A tyrosine on one strand of the target lay beneath the antibody's second heavy-chain loop, offering a ring for nonpolar contact and a hydroxyl for hydrogen bonding. The target was an N-acetyltransferase from a Rhodospirillaceae bacterium, possibly a single domain of it, and the binder was an antibody Fv. All structures and binding outcomes here were predicted by a model, and none was measured.

Target: MDDTTIRVINDDTVVIANDNTTIGYATFEKASGTLSYIFVNPAFRRRGYGARLLAASEKEAKKPLKPAEPISPLGRKFFSIIAKV

Starting design: VH: DVQLQESGPSLVKPSQTLSLTCSVTGDTLGVPMLSWIRKFPGNRLEYMGFVLLDGNTRYNPSLKSRISITRDTSKNQYYLDLNSVTTEDTATYYCANRSLYYWGQGTLVTVSA VL: DIVLTQSPATLSVTPGNSVSLSCRASQSISTSLHWYQQKSHESPRLLIKYASTLVSGIPSRFSGSGSGTDFTLSINSVETEDFGMYFCQQRYSPIPTFGGGTKLEIK

This is the structural model for those sequences.
């Protein structure tokens, strides 16, 4: 059973958590349509949480999100990871 | 339901390091990132930078060689260090969440010989 | 750097009258423009997010408009508790910037 909650914070952040810990979060700028940062706790990786964070962010932004430009090497790595999870 | 509170010395001498703490209580899961902002005499606001839950930071380029923002997850505390201060660093310092919805009360730091 | 220019620097108004405060961005920021009020000895308070969205708990006499480079905060029928500083802020760039502020004072 998946007892996780998804919270949108202040129109620019999505957090997925269970009762005990933050599973992951993402930040975005909905006006420009960009995703600026995404993190999934290592213990929860490769279980689809990255995709859930992106989907929730795009739902709040009401548009697809791209990596922020210019993109850091770390940000590019996160987008590659999201595509596979 | 988030409360933020700045603490630290109110007087720092030139060339020293200004060090402040932000304590976060209440809904700490609602603050996955923490920002520092300062207000100079004359009411000019400057965004200094932020730190994420995983420790990654981004700083205002005007401060990049002098600023360090860190955190202690076990204490829900965030730290600002500003090196090599001058009297021009005299300001009220605030911590706030990334989107600047929740702000601390602010603490005035005076840099004076 | 995205520079935000606020005008006027000071605005004197008699309570009950309406006012508009201007914020102009040096480049397009779409709707990533947010308005704050700061009274003496208080922290800034978010009033309007994303140019026109009123924050929960903020009186309906406040409203915002604009997109791109030109933005307006309007206060319909100013009340005595509205006097203080007003700042615009952009979050379009990774490091936000603030306007220089408009002081709203009693005439």
């Amino acid at each position: 059973m998946d007892d996780t909650t998804i919270r949108v914070i202040n129109d620019d952040t999505v957090v997925i958590a269970n009762d005990n810990t933050t599973i992951g979060y993402a930040t975005f700028e909905k006006a420009s349509g960009t995703l600026s940062y995404i993190f999934v706790n290592p213990a929860f990786r490769r279980r689809g949480y990255g995709a859930r964070l992106l989907a929730a962010s795009e739902k709040e932004a009401k548009k697809p999100l791209k990596p922020a430009e210019p993109i850091s090497p770390l940000g590019r790595k996160f987008f590659s990871i999201i595509a596979k999870v | 339901d988030v409360q933020l509170q700045e603490s630290g010395p109110s007087l720092v001498k030139p060339s020293q390091t200004l060090s402040l703490t932000c304590s976060v209580t209440g809904d700490t899961l609602g603050v996955p990132m923490l920002s520092w902002i300062r207000k100079f005499p004359g009411n000019r606001l400057e965004y200094m930078g932020f730190v994420l839950l995983d420790g990654n930071t981004r700083y205002n380029p005007s401060l990049k060689s002098r600023i360090s923002i860190t955190r202690d997850t076990s204490k829900n505390q965030y730290y600002l260090d500003l090196n090599s201060v001058t009297t021009e660093d005299t300001a009220t310092y605030y911590c706030a969440n990334r989107s600047l919805y929740y702000w601390g009360q602010g603490t005035l730091v005076t840099v004076s010989a | 750097d995205i520079v935000l220019t606020q005008s006027p620097a000071t605005l004197s108004v008699t309570p009950g009258n309406s006012v508009s405060l201007s914020c102009r961005a040096s480049q397009s920021i779409s709707t990533s423009l947010h308005w704050y009020q700061q009274k003496s000895h208080e922290s800034p308070r978010l009033l309007i997010k994303y140019a026109s969205t009123l924050v929960s708990g903020i009186p309906s006499r406040f409203s915002g408009s604009g997109s791109g480079t030109d933005f307006t905060l309007s206060i319909n029928s100013v009340e005595t508790e509205d006097f203080g500083m007003y700042f615009c802020q952009q979050r379009y760039s990774p490091i936000p910037t603030f306007g220089g502020g408009t002081k709203l004072e009693i005439k």

Numbering runs sequentially along each chain, without an antibody numbering scheme. The tyrosine was target Tyr37, which shared the strand surface with Tyr25. The heavy chain covered both and also reached target Arg7 and Asn10, while the light chain met target Asp11 and the stretch from Glu29 to Ser32.

## Mutant 1: heavy-chain G30A and R98Y

With G30A and R98Y, the binder seemed to bind more strongly than the starting design in the prediction. In CDR-H3, Arg98 had only grazed target Asp12, whereas Tyr98 rested against Asp12 and Thr27. In CDR-H1, Ala30 stayed as marginal to target Arg7 and Ile9 as glycine had been, though nearby Leu29 and Met33 gained contacts. The aromatic ring plausibly filled the interface better, but neither edit was tested alone. Both were carried forward in the current lead.

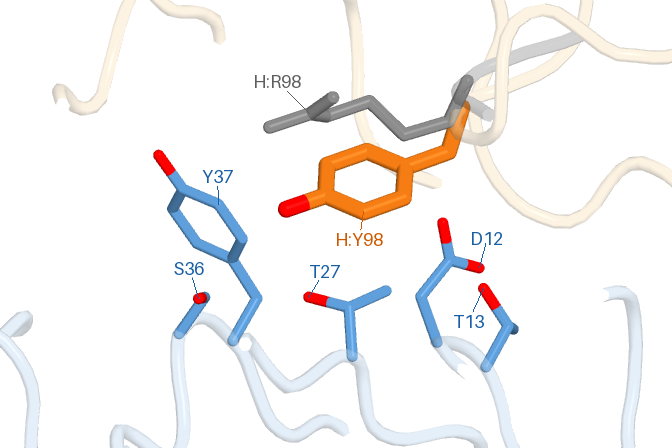
Heavy-chain R98Y near target Asp12, Thr27 and Tyr37, with the old side chain gray, the new one orange and target residues blue. Throughout, dashed lines are the polar contacts of just the one model drawn; only those that persist from model to model count as bonds in the text.

## Mutant 2: heavy-chain Y101P

Here Y101P lowered predicted binding sharply. Tyr101 of CDR-H3 had lain against target Asn10, and the mutant could not be placed reliably. Proline removes the aromatic ring and constrains the backbone, and either change may have unsettled the loop.

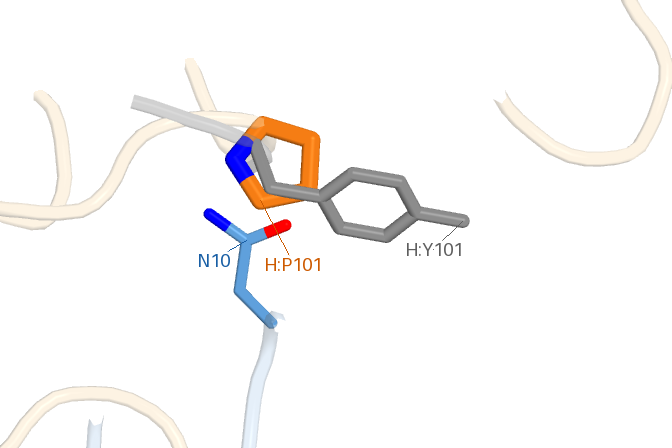
Heavy-chain Y101P beside target Asn10.

## Mutant 3: heavy-chain S99I

The model suggested that S99I left affinity far lower than before. Ser99 of CDR-H3 had touched target Asn10 and hydrogen-bonded to Asp12. No dependable complex emerged with isoleucine, which has no hydroxyl and was probably too bulky for this polar spot.

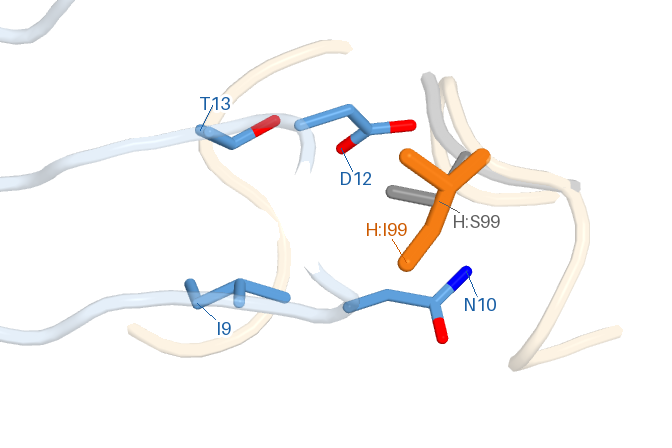
Heavy-chain S99I, overlaid on the earlier design's pose, near target Ile9, Asn10, Asp12 and Thr13.

## Mutant 4: heavy-chain L29G and D54Y

Swapping in L29G and D54Y gave a much weaker predicted binder. Leu29 of CDR-H1 had leaned on target Asn20 and Thr22, and Asp54 of CDR-H2 on target Phe39. The mutant's binding position was uncertain, so lost bulk at one site could not be separated from added bulk at the other.

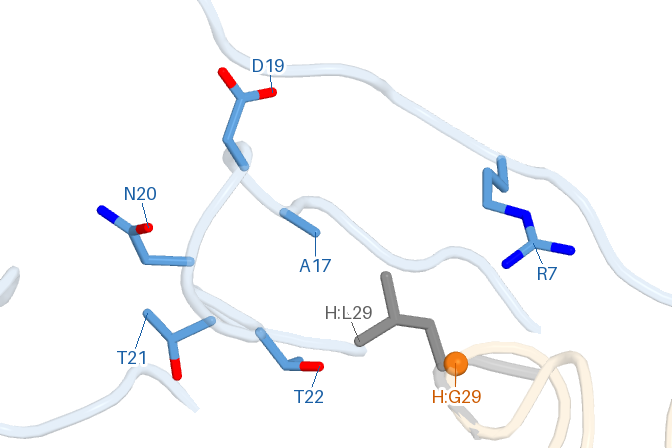
Heavy-chain L29G near target Ala17, Asn20 and Thr22.

## Mutant 5: heavy-chain L52I and light-chain S32M

The L52I and S32M mutant seemed, by prediction, to bind far less strongly than the current lead. Leu52 of CDR-H2 had contacted target Tyr37, and Ser32 of CDR-L1 had hydrogen-bonded to target Glu29. Methionine cannot replace that hydroxyl, but with two edits and no trustworthy complex, the cause stayed open.

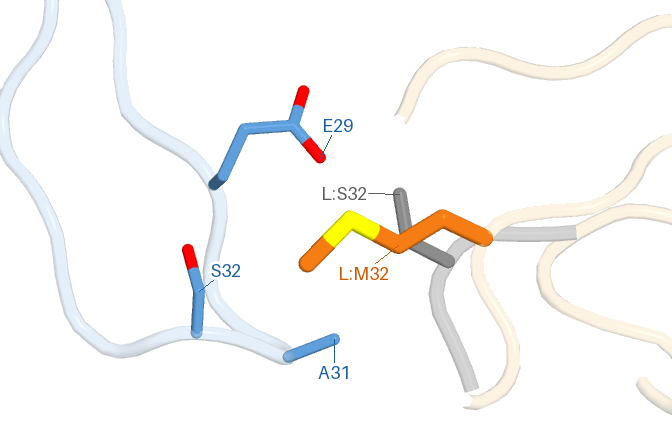
Light-chain S32M near target Glu29, Ala31 and Ser32.

## Mutant 6: light-chain R91K

Here R91K kept predicted binding about steady. Arg91 of CDR-L3 had brushed target Glu29, while lysine formed a salt bridge with target Asp12. The new ion pair brought no clear benefit, perhaps because pairing charges costs them some hydration. Arginine was retained.

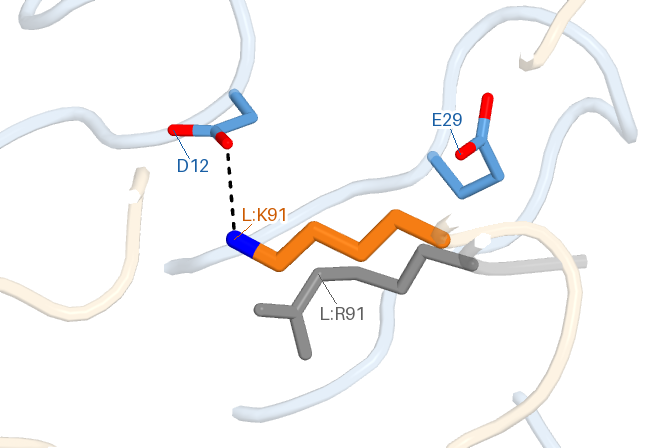
Light-chain R91K with target Asp12 and Glu29.

## Mutant 7: heavy-chain D27Y and D54V

The model suggested that D27Y with D54V left affinity much lower. In CDR-H1, Tyr27 still touched target Arg7 but lacked aspartate's salt bridge. Val54 kept the contact with target Phe39, yet its CDR-H2 neighbours lost a contact with target Tyr37 and a backbone hydrogen bond to Tyr25. Either edit could have been responsible.

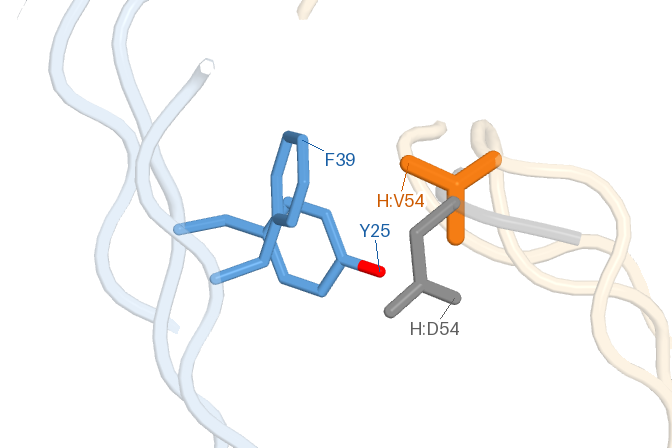
Heavy-chain D54V near target Tyr25 and Phe39.

## Mutant 8: light-chain S32D

With S32D swapped in, the binder ended up far weaker in the model. Serine's hydrogen bond to target Glu29 gave way to two negative charges side by side, and light-chain Tyr92 lost contact with target Ser32. Repulsion was the likely cause, and a new salt bridge from light-chain Arg91 to target Asp12 did not compensate.

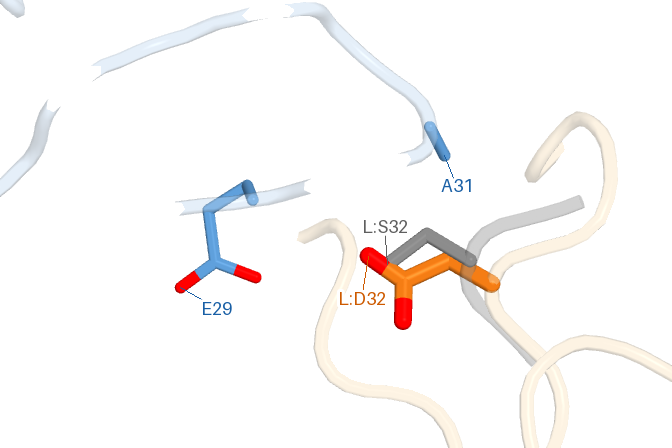
Light-chain S32D near target Glu29 and Ala31.

## Mutant 9: heavy-chain P32V

The P32V mutant seemed to bind more strongly than the current lead, as modelled. Pro32 of CDR-H1 had touched target Val15 and Tyr25, and valine kept only Tyr25. Light-chain Ser30 gained a hydrogen bond to the backbone of target Ala31, but heavy-chain Leu29 and Met33 lost contacts. The contacts did not readily explain the gain; valine may have freed the backbone while remaining nonpolar. The edit was carried forward.

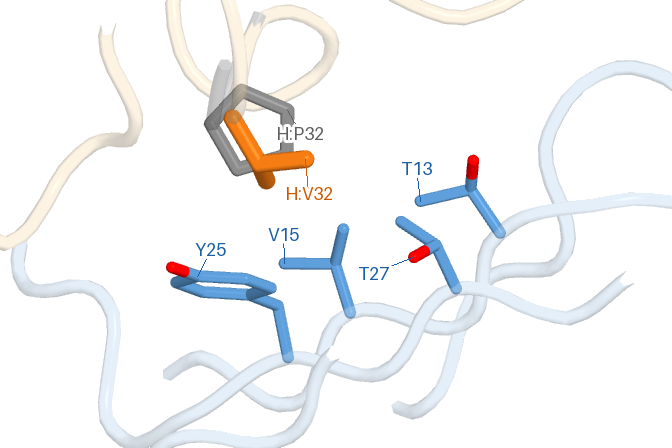
Heavy-chain P32V near target Thr13, Val15, Tyr25 and Thr27.

## Mutant 10: heavy-chain L52T

Here L52T raised predicted binding. Leucine had touched target Tyr25 and Tyr37, and threonine touched only Tyr37. Meanwhile heavy-chain Leu53 gained a backbone hydrogen bond to Tyr25, and heavy-chain Val32 and Met33 reached target Val15 and Thr27, although other contacts with Tyr37 were lost. The smaller side chain may have let the loops settle closer. This edit joined the current lead.

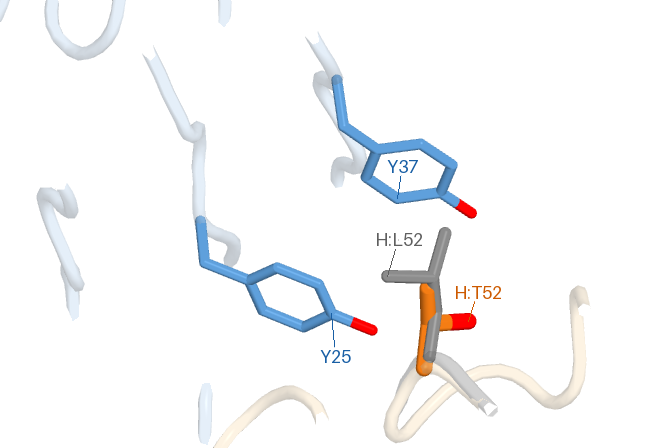
Heavy-chain L52T beside target Tyr25 and Tyr37.

## Mutant 11: light-chain S30F

The model suggested that S30F left affinity about where it was. Ser30 of CDR-L1 had touched target Ala31 and hydrogen-bonded to its backbone, whereas phenylalanine only skimmed it. That bond therefore looked dispensable, but the edit was not kept.

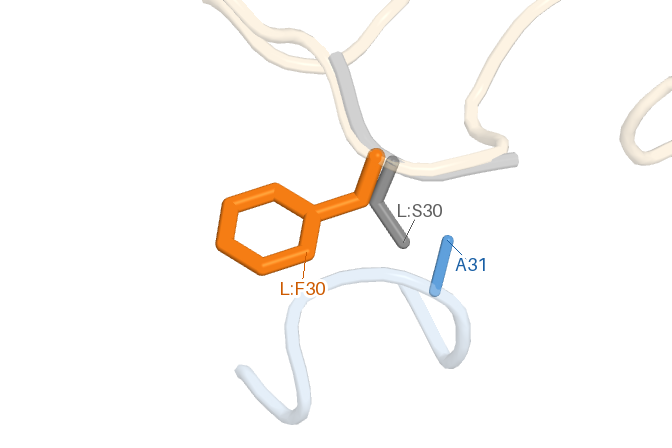
Light-chain S30F beside target Ala31.

## Mutant 12: heavy-chain V32G

Swapping in V32G produced a far weaker predicted binder. Valine had rested on target Val15 and Tyr25, while glycine made no lasting contact. Heavy-chain Asp54 also lost its hydrogen bonds to Tyr25, although Thr52 gained one to target Tyr37. As proline and valine both fared better, this position probably needed some nonpolar bulk.

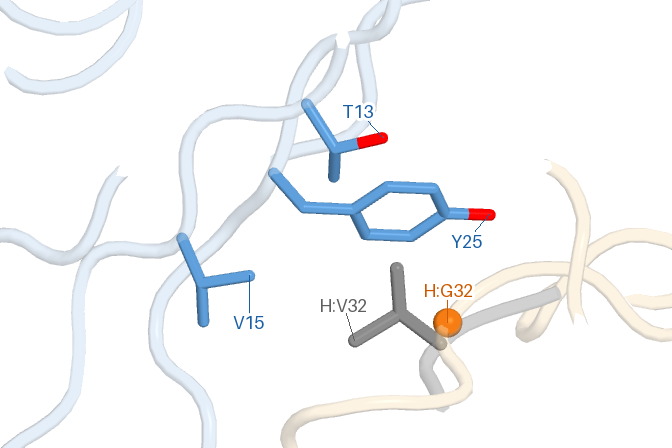
Heavy-chain V32G near target Thr13, Val15 and Tyr25.

## Mutant 13: light-chain K49N

The K49N mutant seemed to bind less strongly than the current lead in the prediction. Lys49, a framework residue, had formed a salt bridge with target Asp11. Asparagine, shorter and neutral, hardly reached target Asn10 or Asp11, and heavy-chain Ser99 lost its hydrogen bond to target Asp12. This acidic loop apparently favored a long, positive partner.

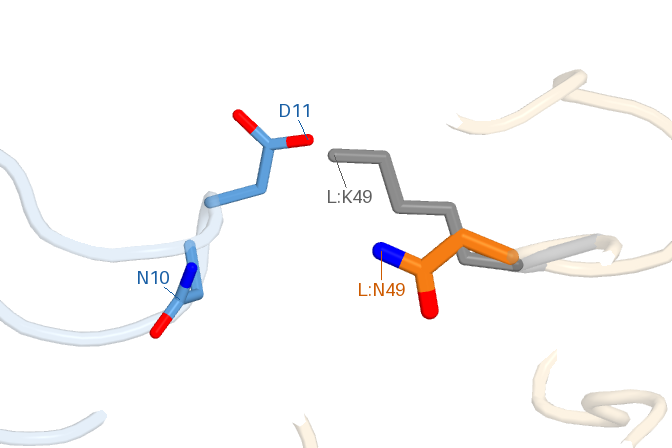
Light-chain K49N near target Asn10 and Asp11.

## Mutant 14: heavy-chain D27Q and N56M

Here D27Q with N56M lowered predicted binding. Gln27 gave up the salt bridge to target Arg7, and Met56 of CDR-H2 touched target Tyr37 without asparagine's hydrogen bond. Heavy-chain Asn97 and Ser99 also lost hydrogen bonds to target Asn10. Each edit removed a polar pairing, so neither could be singled out.

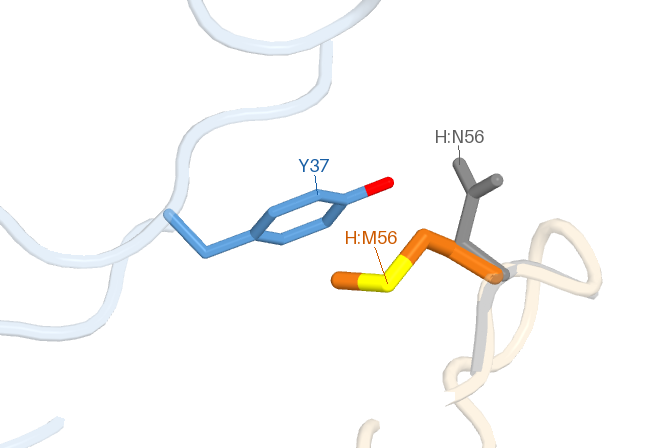
Heavy-chain N56M beside target Tyr37.

## Mutant 15: light-chain T31F

The model suggested that T31F left affinity essentially unchanged. Thr31 of CDR-L1 had just grazed target Ala31, and phenylalanine lay against both Lys30 and Ala31. However, light-chain Ser30 lost its hydrogen bond to Ala31 and light-chain Tyr50 its contact there, so gains and losses may have cancelled. Threonine stayed.

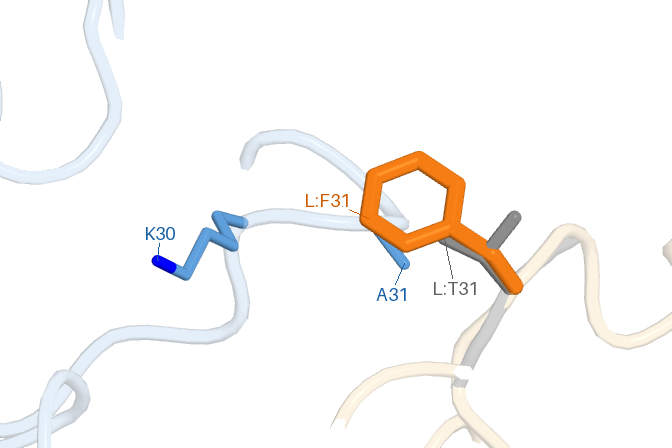
Light-chain T31F near target Lys30 and Ala31.

## Mutant 16: light-chain I95P

With I95P swapped in, predicted binding was much like that of the current lead. Neither residue at this CDR-L3 position touched the target consistently. Light-chain Arg91 gained a salt bridge to target Asp12 and light-chain Ser30 let go of target Ala31, with no clear net effect. The edit was not adopted.

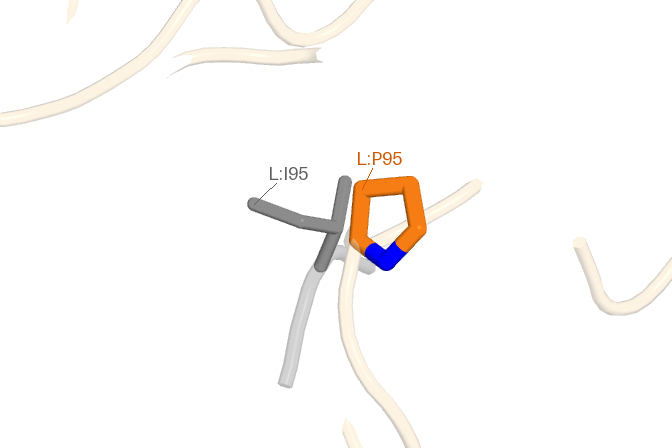
Light-chain I95P, with no target residue near enough to be drawn.

## What the predictions favored

The best design was mutant 10, carrying heavy-chain G30A, P32V, L52T and R98Y. Its predicted binding was far better than that of the starting design, though confidence in its interface was only moderate.

Final design: VH: DVQLQESGPSLVKPSQTLSLTCSVTGDTLAVVMLSWIRKFPGNRLEYMGFVTLDGNTRYNPSLKSRISITRDTSKNQYYLDLNSVTTEDTATYYCANYSLYYWGQGTLVTVSA VL: DIVLTQSPATLSVTPGNSVSLSCRASQSISTSLHWYQQKSHESPRLLIKYASTLVSGIPSRFSGSGSGTDFTLSINSVETEDFGMYFCQQRYSPIPTFGGGTKLEIK

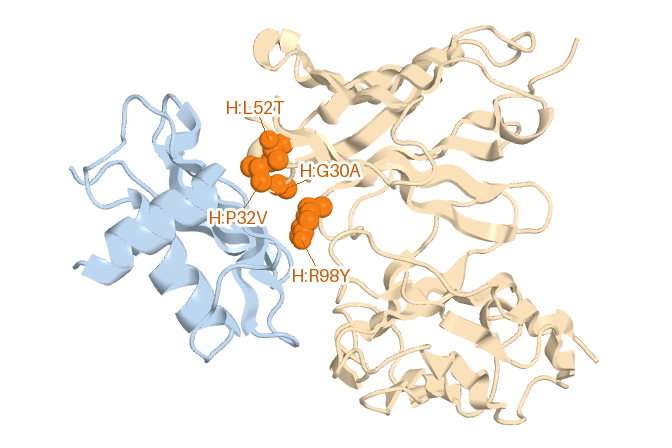
The final complex, with the target pale blue, the binder pale orange and side chains that differ from the start as orange spheres.

On the target's strands, the predictions favored nonpolar heavy-chain Val32 against Val15 and Tyr25, and compact heavy-chain Thr52 against Tyr37. Heavy-chain Asp54 and Asn56 hydrogen-bonded to Tyr37, and heavy-chain Asp27 paired with target Arg7, though these were only changed alongside other edits. Heavy-chain Tyr98, also never isolated, supplied a ring against target Asp12 and Thr27 and a hydrogen bond to Ser36.

The target's loops favored matched polar partners: small heavy-chain Ser99 for Asn10 and Asp12, with Tyr101 alongside, positive light-chain Lys49 for Asp11, and the hydroxyl of light-chain Ser32 for Glu29. Light-chain positions 30, 31, 91 and 95 tolerated the edits tried, without gain. The predictions argued against a negative charge beside target Glu29, a neutral replacement for light-chain Lys49, and, in the heavy chain, glycine at 32, a bulky nonpolar residue at 99 or proline at 101.